# Fitting a helical minibinder to a cupin domain

Exposed β-strands pose a mixed chemical problem: their hydrophobic side chains favor burial, while their free backbone groups need hydrogen-bond partners once water is displaced. The target here, a cupin domain-containing protein from Streptomyces, presents such strands beside loops and a helix bearing charged residues.

Target sequence: MPYLAQPDQQQTLEWLHGGLFTILLDSQATEGQLTIGRFDVPKDEAPPFHMHTREDEVFLLLKGEALVWVGDERHELSEGGIVYLPRNLPHSYRITSERADLLLMTTPGGIEEMFRHAGRDITTPRPEGFEITKERLTEAAALRGNVLLGPPR

Starting binder sequence: SEELKREFKEIAIKVVEKAREGNEEEALEYLKKAMEFVSSIEDLDVVRAVVIDFALRTDKYHENPIIKKLMVIAQKHFYDLLEKGEENQ

Computed backbone of the complex, before any changes:
Amino acid sequence: MPYLAQPDQQQTLEWLHGGLFTILLDSQATEGQLTIGRFDVPKDEAPPFHMHTREDEVFLLLKGEALVWVGDERHELSEGGIVYLPRNLPHSYRITSERADLLLMTTPGGIEEMFRHAGRDITTPRPEGFEITKERLTEAAALRGNVLLGPPR
Amino acid sequence: SEELKREFKEIAIKVVEKAREGNEEEALEYLKKAMEFVSSIEDLDVVRAVVIDFALRTDKYHENPIIKKLMVIAQKHFYDLLEKGEENQ
């Protein structure tokens, strides 16, 4: 089925420390074939070192600068750069610019459920003391087959 | 150790079998055994291998509530062990 969503029809979730993740293409719209999301994240945003067991992942850096680890190899990713991370390949990243704008694409889709589980929809009232704890993030990752392998690099 | 990995695999297979059969009581009993077993493992590399193997083996059944619960417990234990190592740096 075709799908169109203008910015005001897209879901945005609060993510980690002052970051935002916007679901641009929900996997339900693609019958599980594809998910596309967009990060707007600050300097030093870095997930745990991890790997996906269910999705191949592509990051496209629309604005900013980042470091990307693929296994033990560290790479610089500049504005306009793209990285492809097949499943079962450990990786992580760290934002080095003041802010970054990244496009996340996965095949198959479904990773957005991790963000929905751990994050907070910005259109809802923020609970007092809301925090994406390590426990909450670990649970969300595990439910989606995202294996956390080590601390942020 | 190869023994710990094999032992967990055998318990995990029982969890999956009983959950798929709809035998909720037995599935929960094996789930408890699996959770206790994986939580008793102190070797970070063994727990890592167990978590990865279980995630790959059960991908087809990831929506099953009992399989989800075991995956969460195993991953949480692994991450707790990682945190202990980080605190000792």

The 89-residue binder meets this surface with helices 3 and 4. Nobody measured binding, and every structure and outcome below is a computed prediction. All substitutions are in the binder, and each mutant is made from the running best, initially the starting design.

## 1. V51I, H62F, Y79E

Are V51I, H62F and Y79E together likely to strengthen binding?

Prediction: No, they are probably neutral.

On helix 3, position 51 only grazes target V147 before and after, and in the following loop F62 rests against target R54 as histidine did. On helix 4, E79 trades the tyrosine's packing against target K134 and L148 for contact with T138. Opposing effects could be cancelling. The starting design stays.

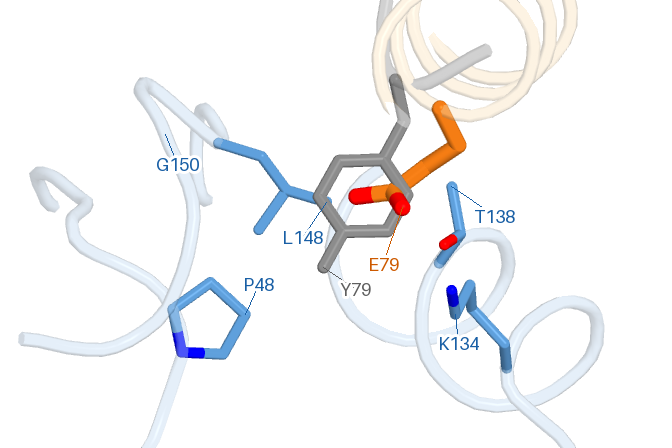
Y79E near target K134, T138 and L148, with the old side chain gray, the new one orange and target residues blue. These views use one predicted model apiece and draw its polar contacts as dashes; the description keeps to bonds found in a majority of the models.

## 2. D59E

Is binding preserved, improved or reduced following D59E?

Prediction: Preserved.

D59 on helix 3 forms a salt bridge with target R54. Glutamate, one methylene longer, pairs with target R87 instead. Exchanging one arginine for another plausibly gains little, and the substitution is not kept.

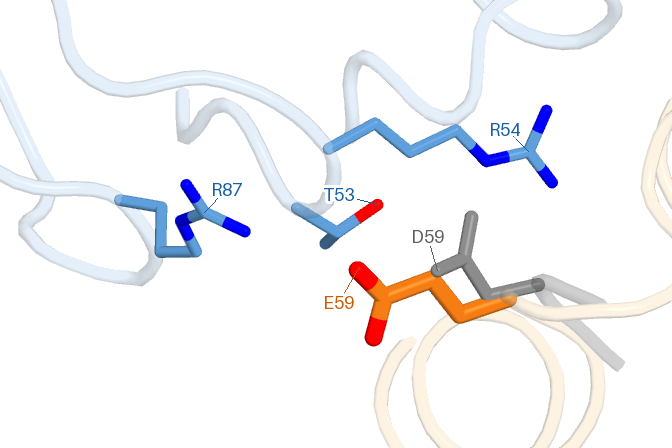
D59E beside target T53, R54 and R87.

## 3. R48D, V72W, K76N

R48D, V72W and K76N: good idea or bad idea for binding?

Prediction: Bad idea; modelled binding drops sharply.

In the running best, R48 lies against target L149, V72 against target E139 and L143, and K76 pairs with target E135. The mutant has no reliable placement. Charge reversal, added bulk and a lost salt bridge are all possible causes.

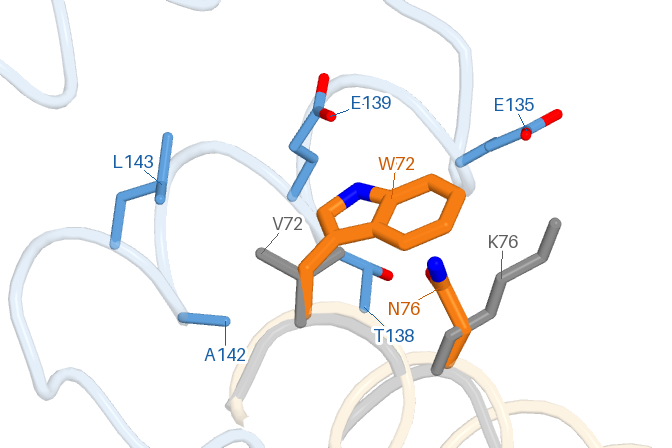
V72W and K76N laid onto the earlier design's pose, near target E135, E139 and L143.

## 4. M71L, Y79F, E86D

Would one expect the M71L, Y79F, E86D mutant to bind less well than the running best?

Prediction: Yes, much weaker binding is expected.

Along helix 4, M71 originally touches target A142, Y79 covers target K134 and L148, and E86 skims target K134 and P151. The substitutions look conservative, yet the resulting complex is uncertain. These contacts do not explain so large a loss.

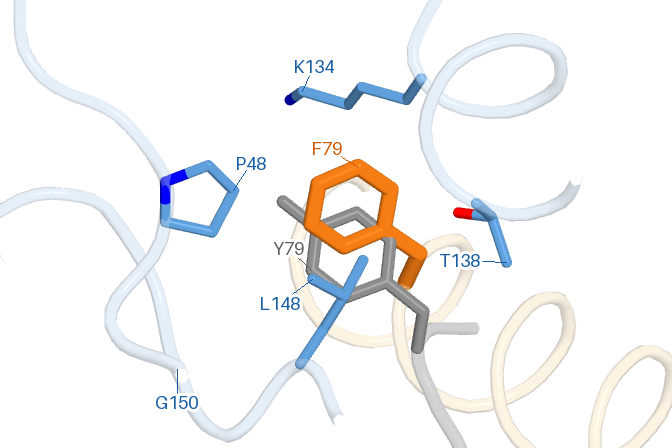
Y79F among target P48, K134, T138 and L148.

## 5. R48P, K68N, Q75R

Is combining R48P, K68N and Q75R likely to strengthen binding?

Prediction: No, it probably weakens it greatly.

Binder Q75 nestles among target T138, A142, V147 and L148 and hydrogen-bonds to the backbone of N146. Binder R48 and K68 touch target L149 and L143, respectively. With no dependable structure for the mutant, the reasons are inferences: arginine may crowd the glutamine's site, proline may distort helix 3, and asparagine may fall short of its partner.

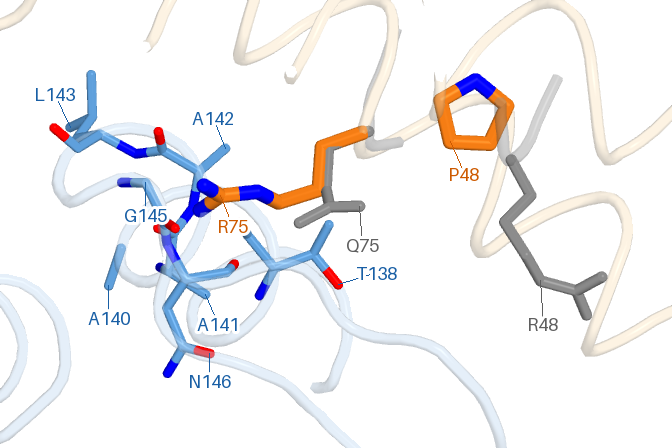
Q75R and R48P laid onto the earlier design's pose, with target T138, A142 and N146.

## 6. L56H

Does L56H preserve, improve or reduce binding?

Prediction: Binding is preserved.

On helix 3, histidine retains leucine's contact with target T53 and adds packing and a hydrogen bond to target N88. That bond may only repay the cost of taking polar groups out of water. The running best keeps leucine.

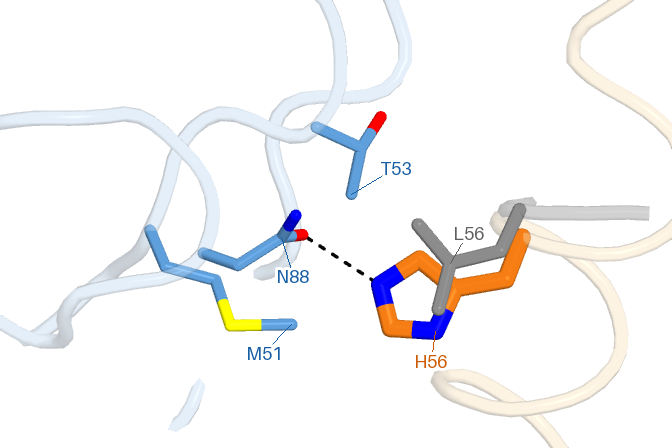
L56H beside target M51, T53 and N88.

## 7. I52W

Is I52W a good or bad idea for binding?

Prediction: A bad one; computed binding falls steeply.

I52 on helix 3 fits against the hydrophobic side chains of target M51 and L149. Tryptophan is hydrophobic too, but this mutant cannot be placed with confidence. Its large, rigid ring probably exceeds the available space.

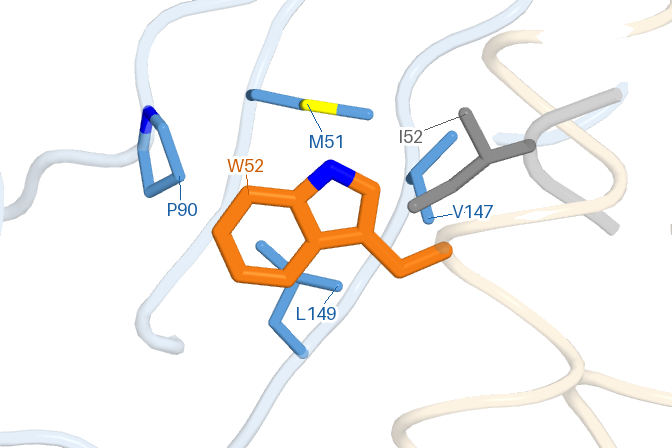
I52W with target M51, P90, V147 and L149.

## 8. D59E, H62K, Y79F

Would one anticipate weaker binding with D59E, H62K and Y79F?

Prediction: Yes, weaker binding is anticipated.

Binder D59 and H62 both engage target R54 in the running best, while Y79 meets target K134 and L148. The new contacts are unresolved. Because D59E alone is neutral, suspicion falls on placing lysine near a positive arginine, removing the tyrosine hydroxyl, or the combination.

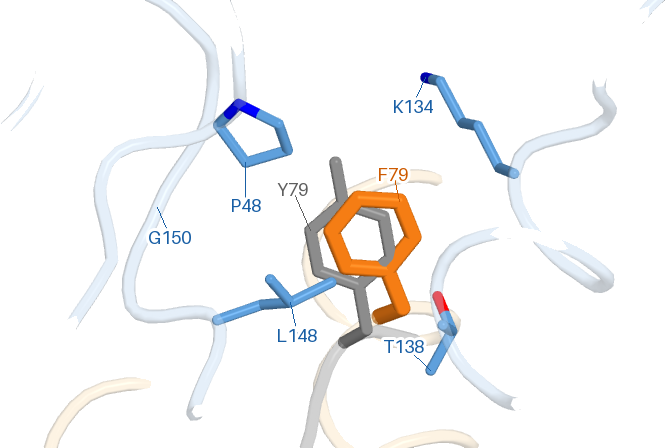
Y79F near target K134, T138, L148 and G150.

## 9. I52V

Is I52V likely to strengthen binding?

Prediction: No, it is probably neutral.

Valine, one carbon smaller, still touches target M51 but no longer reaches L149. A compact, branched hydrophobic side chain apparently suffices here, so a little trimming is tolerated better than tryptophan's bulk. Isoleucine stays.

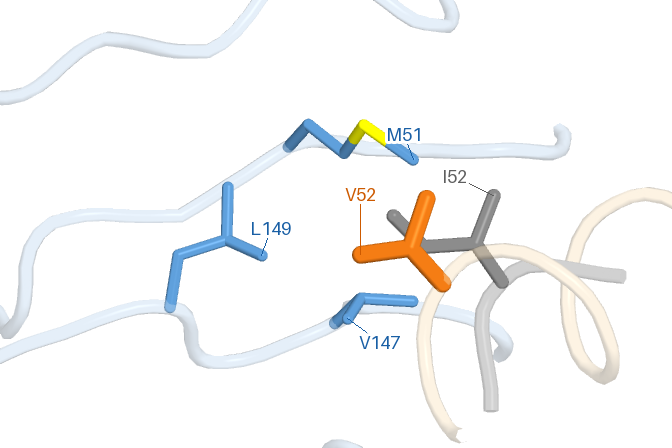
I52V beside target M51, V147 and L149.

## 10. F78H, Y79D, E83Q

Is binding preserved, improved or reduced following F78H, Y79D and E83Q?

Prediction: Reduced.

On helix 4, F78 covers target L148 and L149, Y79 lies against target K134 and L148, and E83 forms a salt bridge with that lysine. No convincing arrangement emerges for the mutant. Reduced hydrophobic cover and the missing charge at 83 may both contribute.

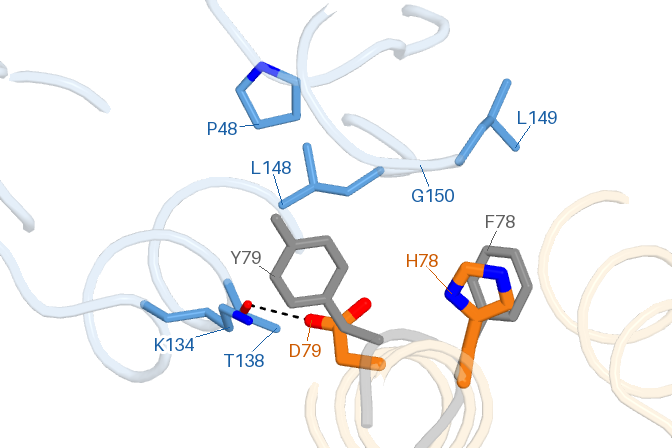
Y79D and F78H near target K134, L148 and L149.

## 11. K68R, V72T, F78L

How about K68R, V72T and F78L: good or bad for binding?

Prediction: Bad; modelled binding drops.

Binder K68 and V72 share target L143 as a partner, and binder F78 spans target L148 and L149. The mutant's position is uncertain. Threonine may bring a hydroxyl into a greasy contact, and leucine may cover less than phenylalanine, but neither effect can be separated from K68R.

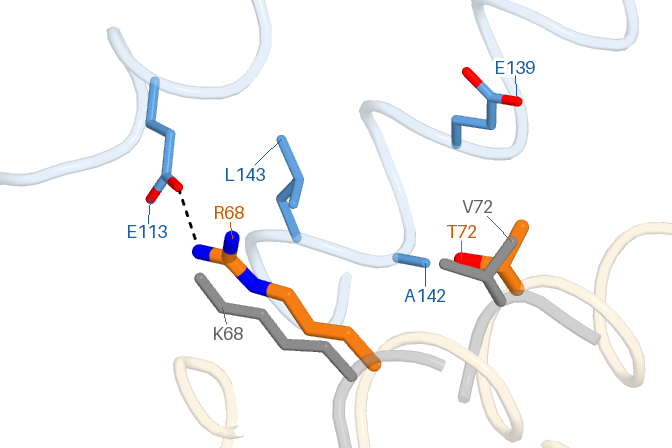
V72T and K68R with target E113, E139, A142 and L143.

## 12. I52N

Should the I52N mutant be expected to bind less well than the running best?

Prediction: Yes, far weaker binding is expected.

Isoleucine's fit against target M51 and L149 gives way to a poorly defined complex. Asparagine is compact, but its amide would probably find few hydrogen-bond partners there. Together with valine and tryptophan, it suggests that position 52 needs both modest size and nonpolar character.

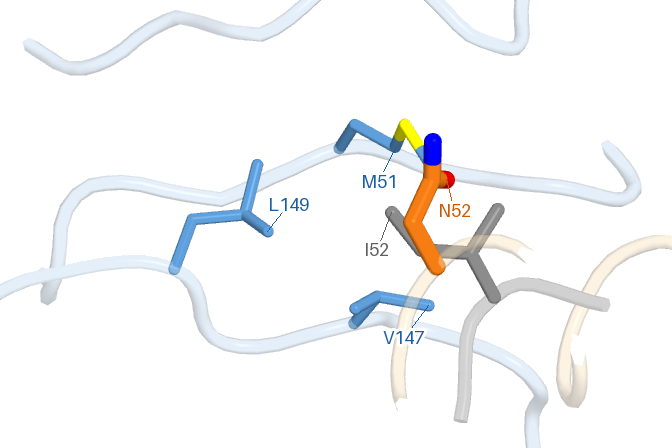
I52N near target M51, V147 and L149.

## 13. L56F, V72A, Q75K

Are L56F, V72A and Q75K likely to strengthen binding?

Prediction: No, they probably weaken it.

Beforehand, L56 meets target T53, V72 meets target E139 and L143, and Q75 bonds to the target backbone at N146. The mutant yields no trustworthy contacts. Lysine cannot both donate and accept hydrogen bonds as glutamine can, although added bulk at 56 or lost packing at 72 could also be responsible.

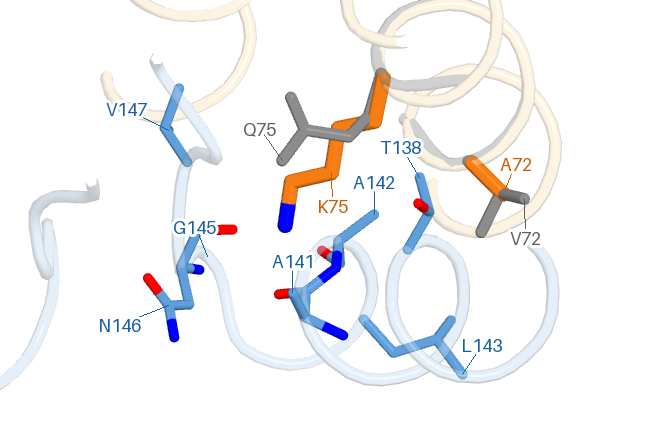
Q75K and V72A laid onto the earlier design's pose, near target T138, A142, L143 and N146.

## 14. Y79E

Is binding preserved, improved or reduced following Y79E alone?

Prediction: Improved, by a large margin.

Glutamate keeps the packing against target K134 and L148 and adds a hydrogen bond to T138. Its charge may also suit the nearby lysine. On helix 3, A55 now reaches target V147, and D59 gains a hydrogen bond to target T53 and packing against R54. Binder M71, Q75 and F78 lose contact with target A142, V147 and L149, respectively, so the benefit may involve the whole interface settling differently.

Mutant 1 carries the same substitution without a gain, suggesting that V51I, H62F or both offset it. The Y79E mutant becomes the running best.

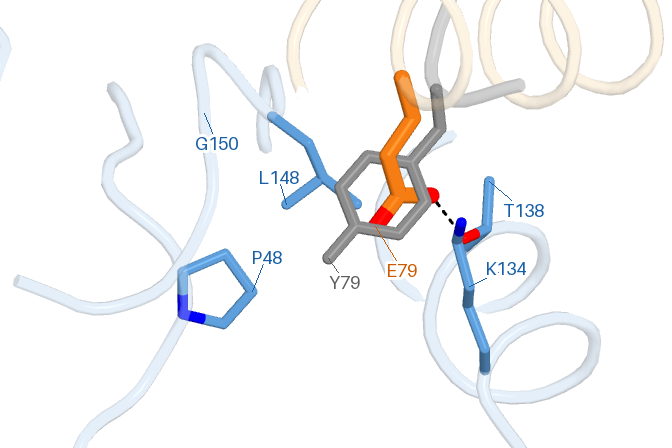
Y79E among target K134, T138 and L148.

## 15. V46I, V47I, E79Y

V46I, V47I and E79Y: good idea or bad idea for binding?

Prediction: Good idea; predicted affinity rises.

The restored tyrosine gives up the hydrogen bond to target T138 but lies against P48 and G150 as well as K134 and L148. Positions 46 and 47 on helix 3 make no lasting target contact before or after. The larger isoleucines may adjust the binder's own packing, though the contacts do not establish this. All three substitutions are carried forward.

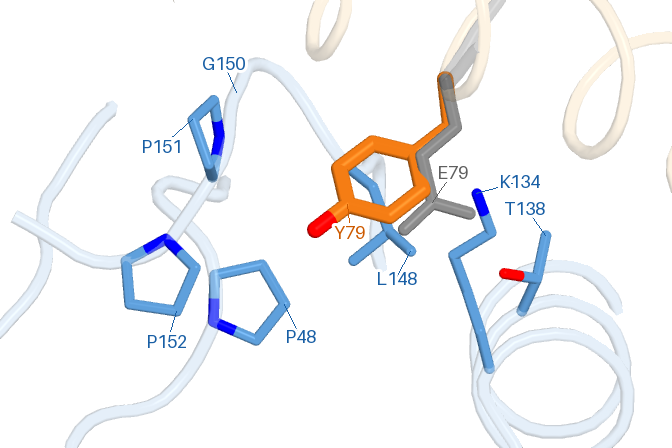
E79Y with target P48, K134, T138, L148 and G150.

## The resulting design and its lessons

Mutant 15 is the best overall: SEELKREFKEIAIKVVEKAREGNEEEALEYLKKAMEFVSSIEDLDIIRAVVIDFALRTDKYHENPIIKKLMVIAQKHFYDLLEKGEENQ

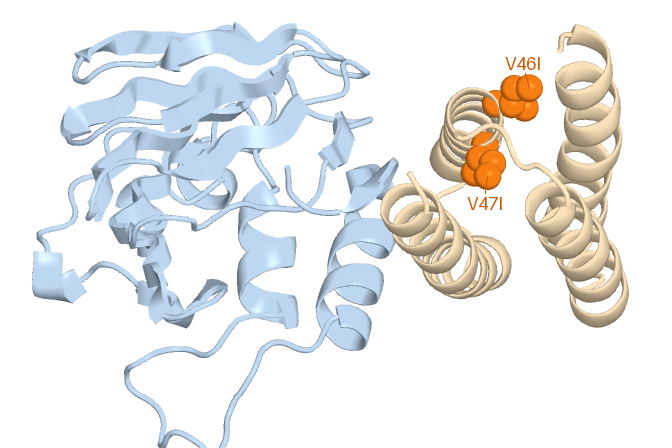
The final complex, with the target pale blue, the binder pale orange and side chains that differ from the start as orange spheres.

This design has a confidently modelled interface and is predicted to bind far better than the start. Only V46I and V47I distinguish the two, so that gain belongs to the pair, in unknown shares.

On binder helix 3, the predictions favor a compact hydrophobic residue at 52 against target M51, and an acid at 59 within reach of a target arginine. Position 56 accepts leucine or histidine. Away from the interface, the isoleucine pair at 46 and 47 is favored.

On helix 4, the favored design uses Q75 to hydrogen-bond to the target backbone at T138, N146 and L148, and K68 and V72 to cover target L143. Charges are matched, with binder K76 facing target E135 and binder D80 and E83 facing target K134. These roles rest on modelled contacts, without single substitutions to test them. Position 79 depends on context: glutamate outperforms tyrosine in the starting design, while tyrosine serves well alongside the isoleucines.

The predictions argue most directly against a very bulky or polar residue at 52. They also disfavor combinations that replace Q75 or disturb the hydrophobic residues of helix 4, even when the substitutions look conservative.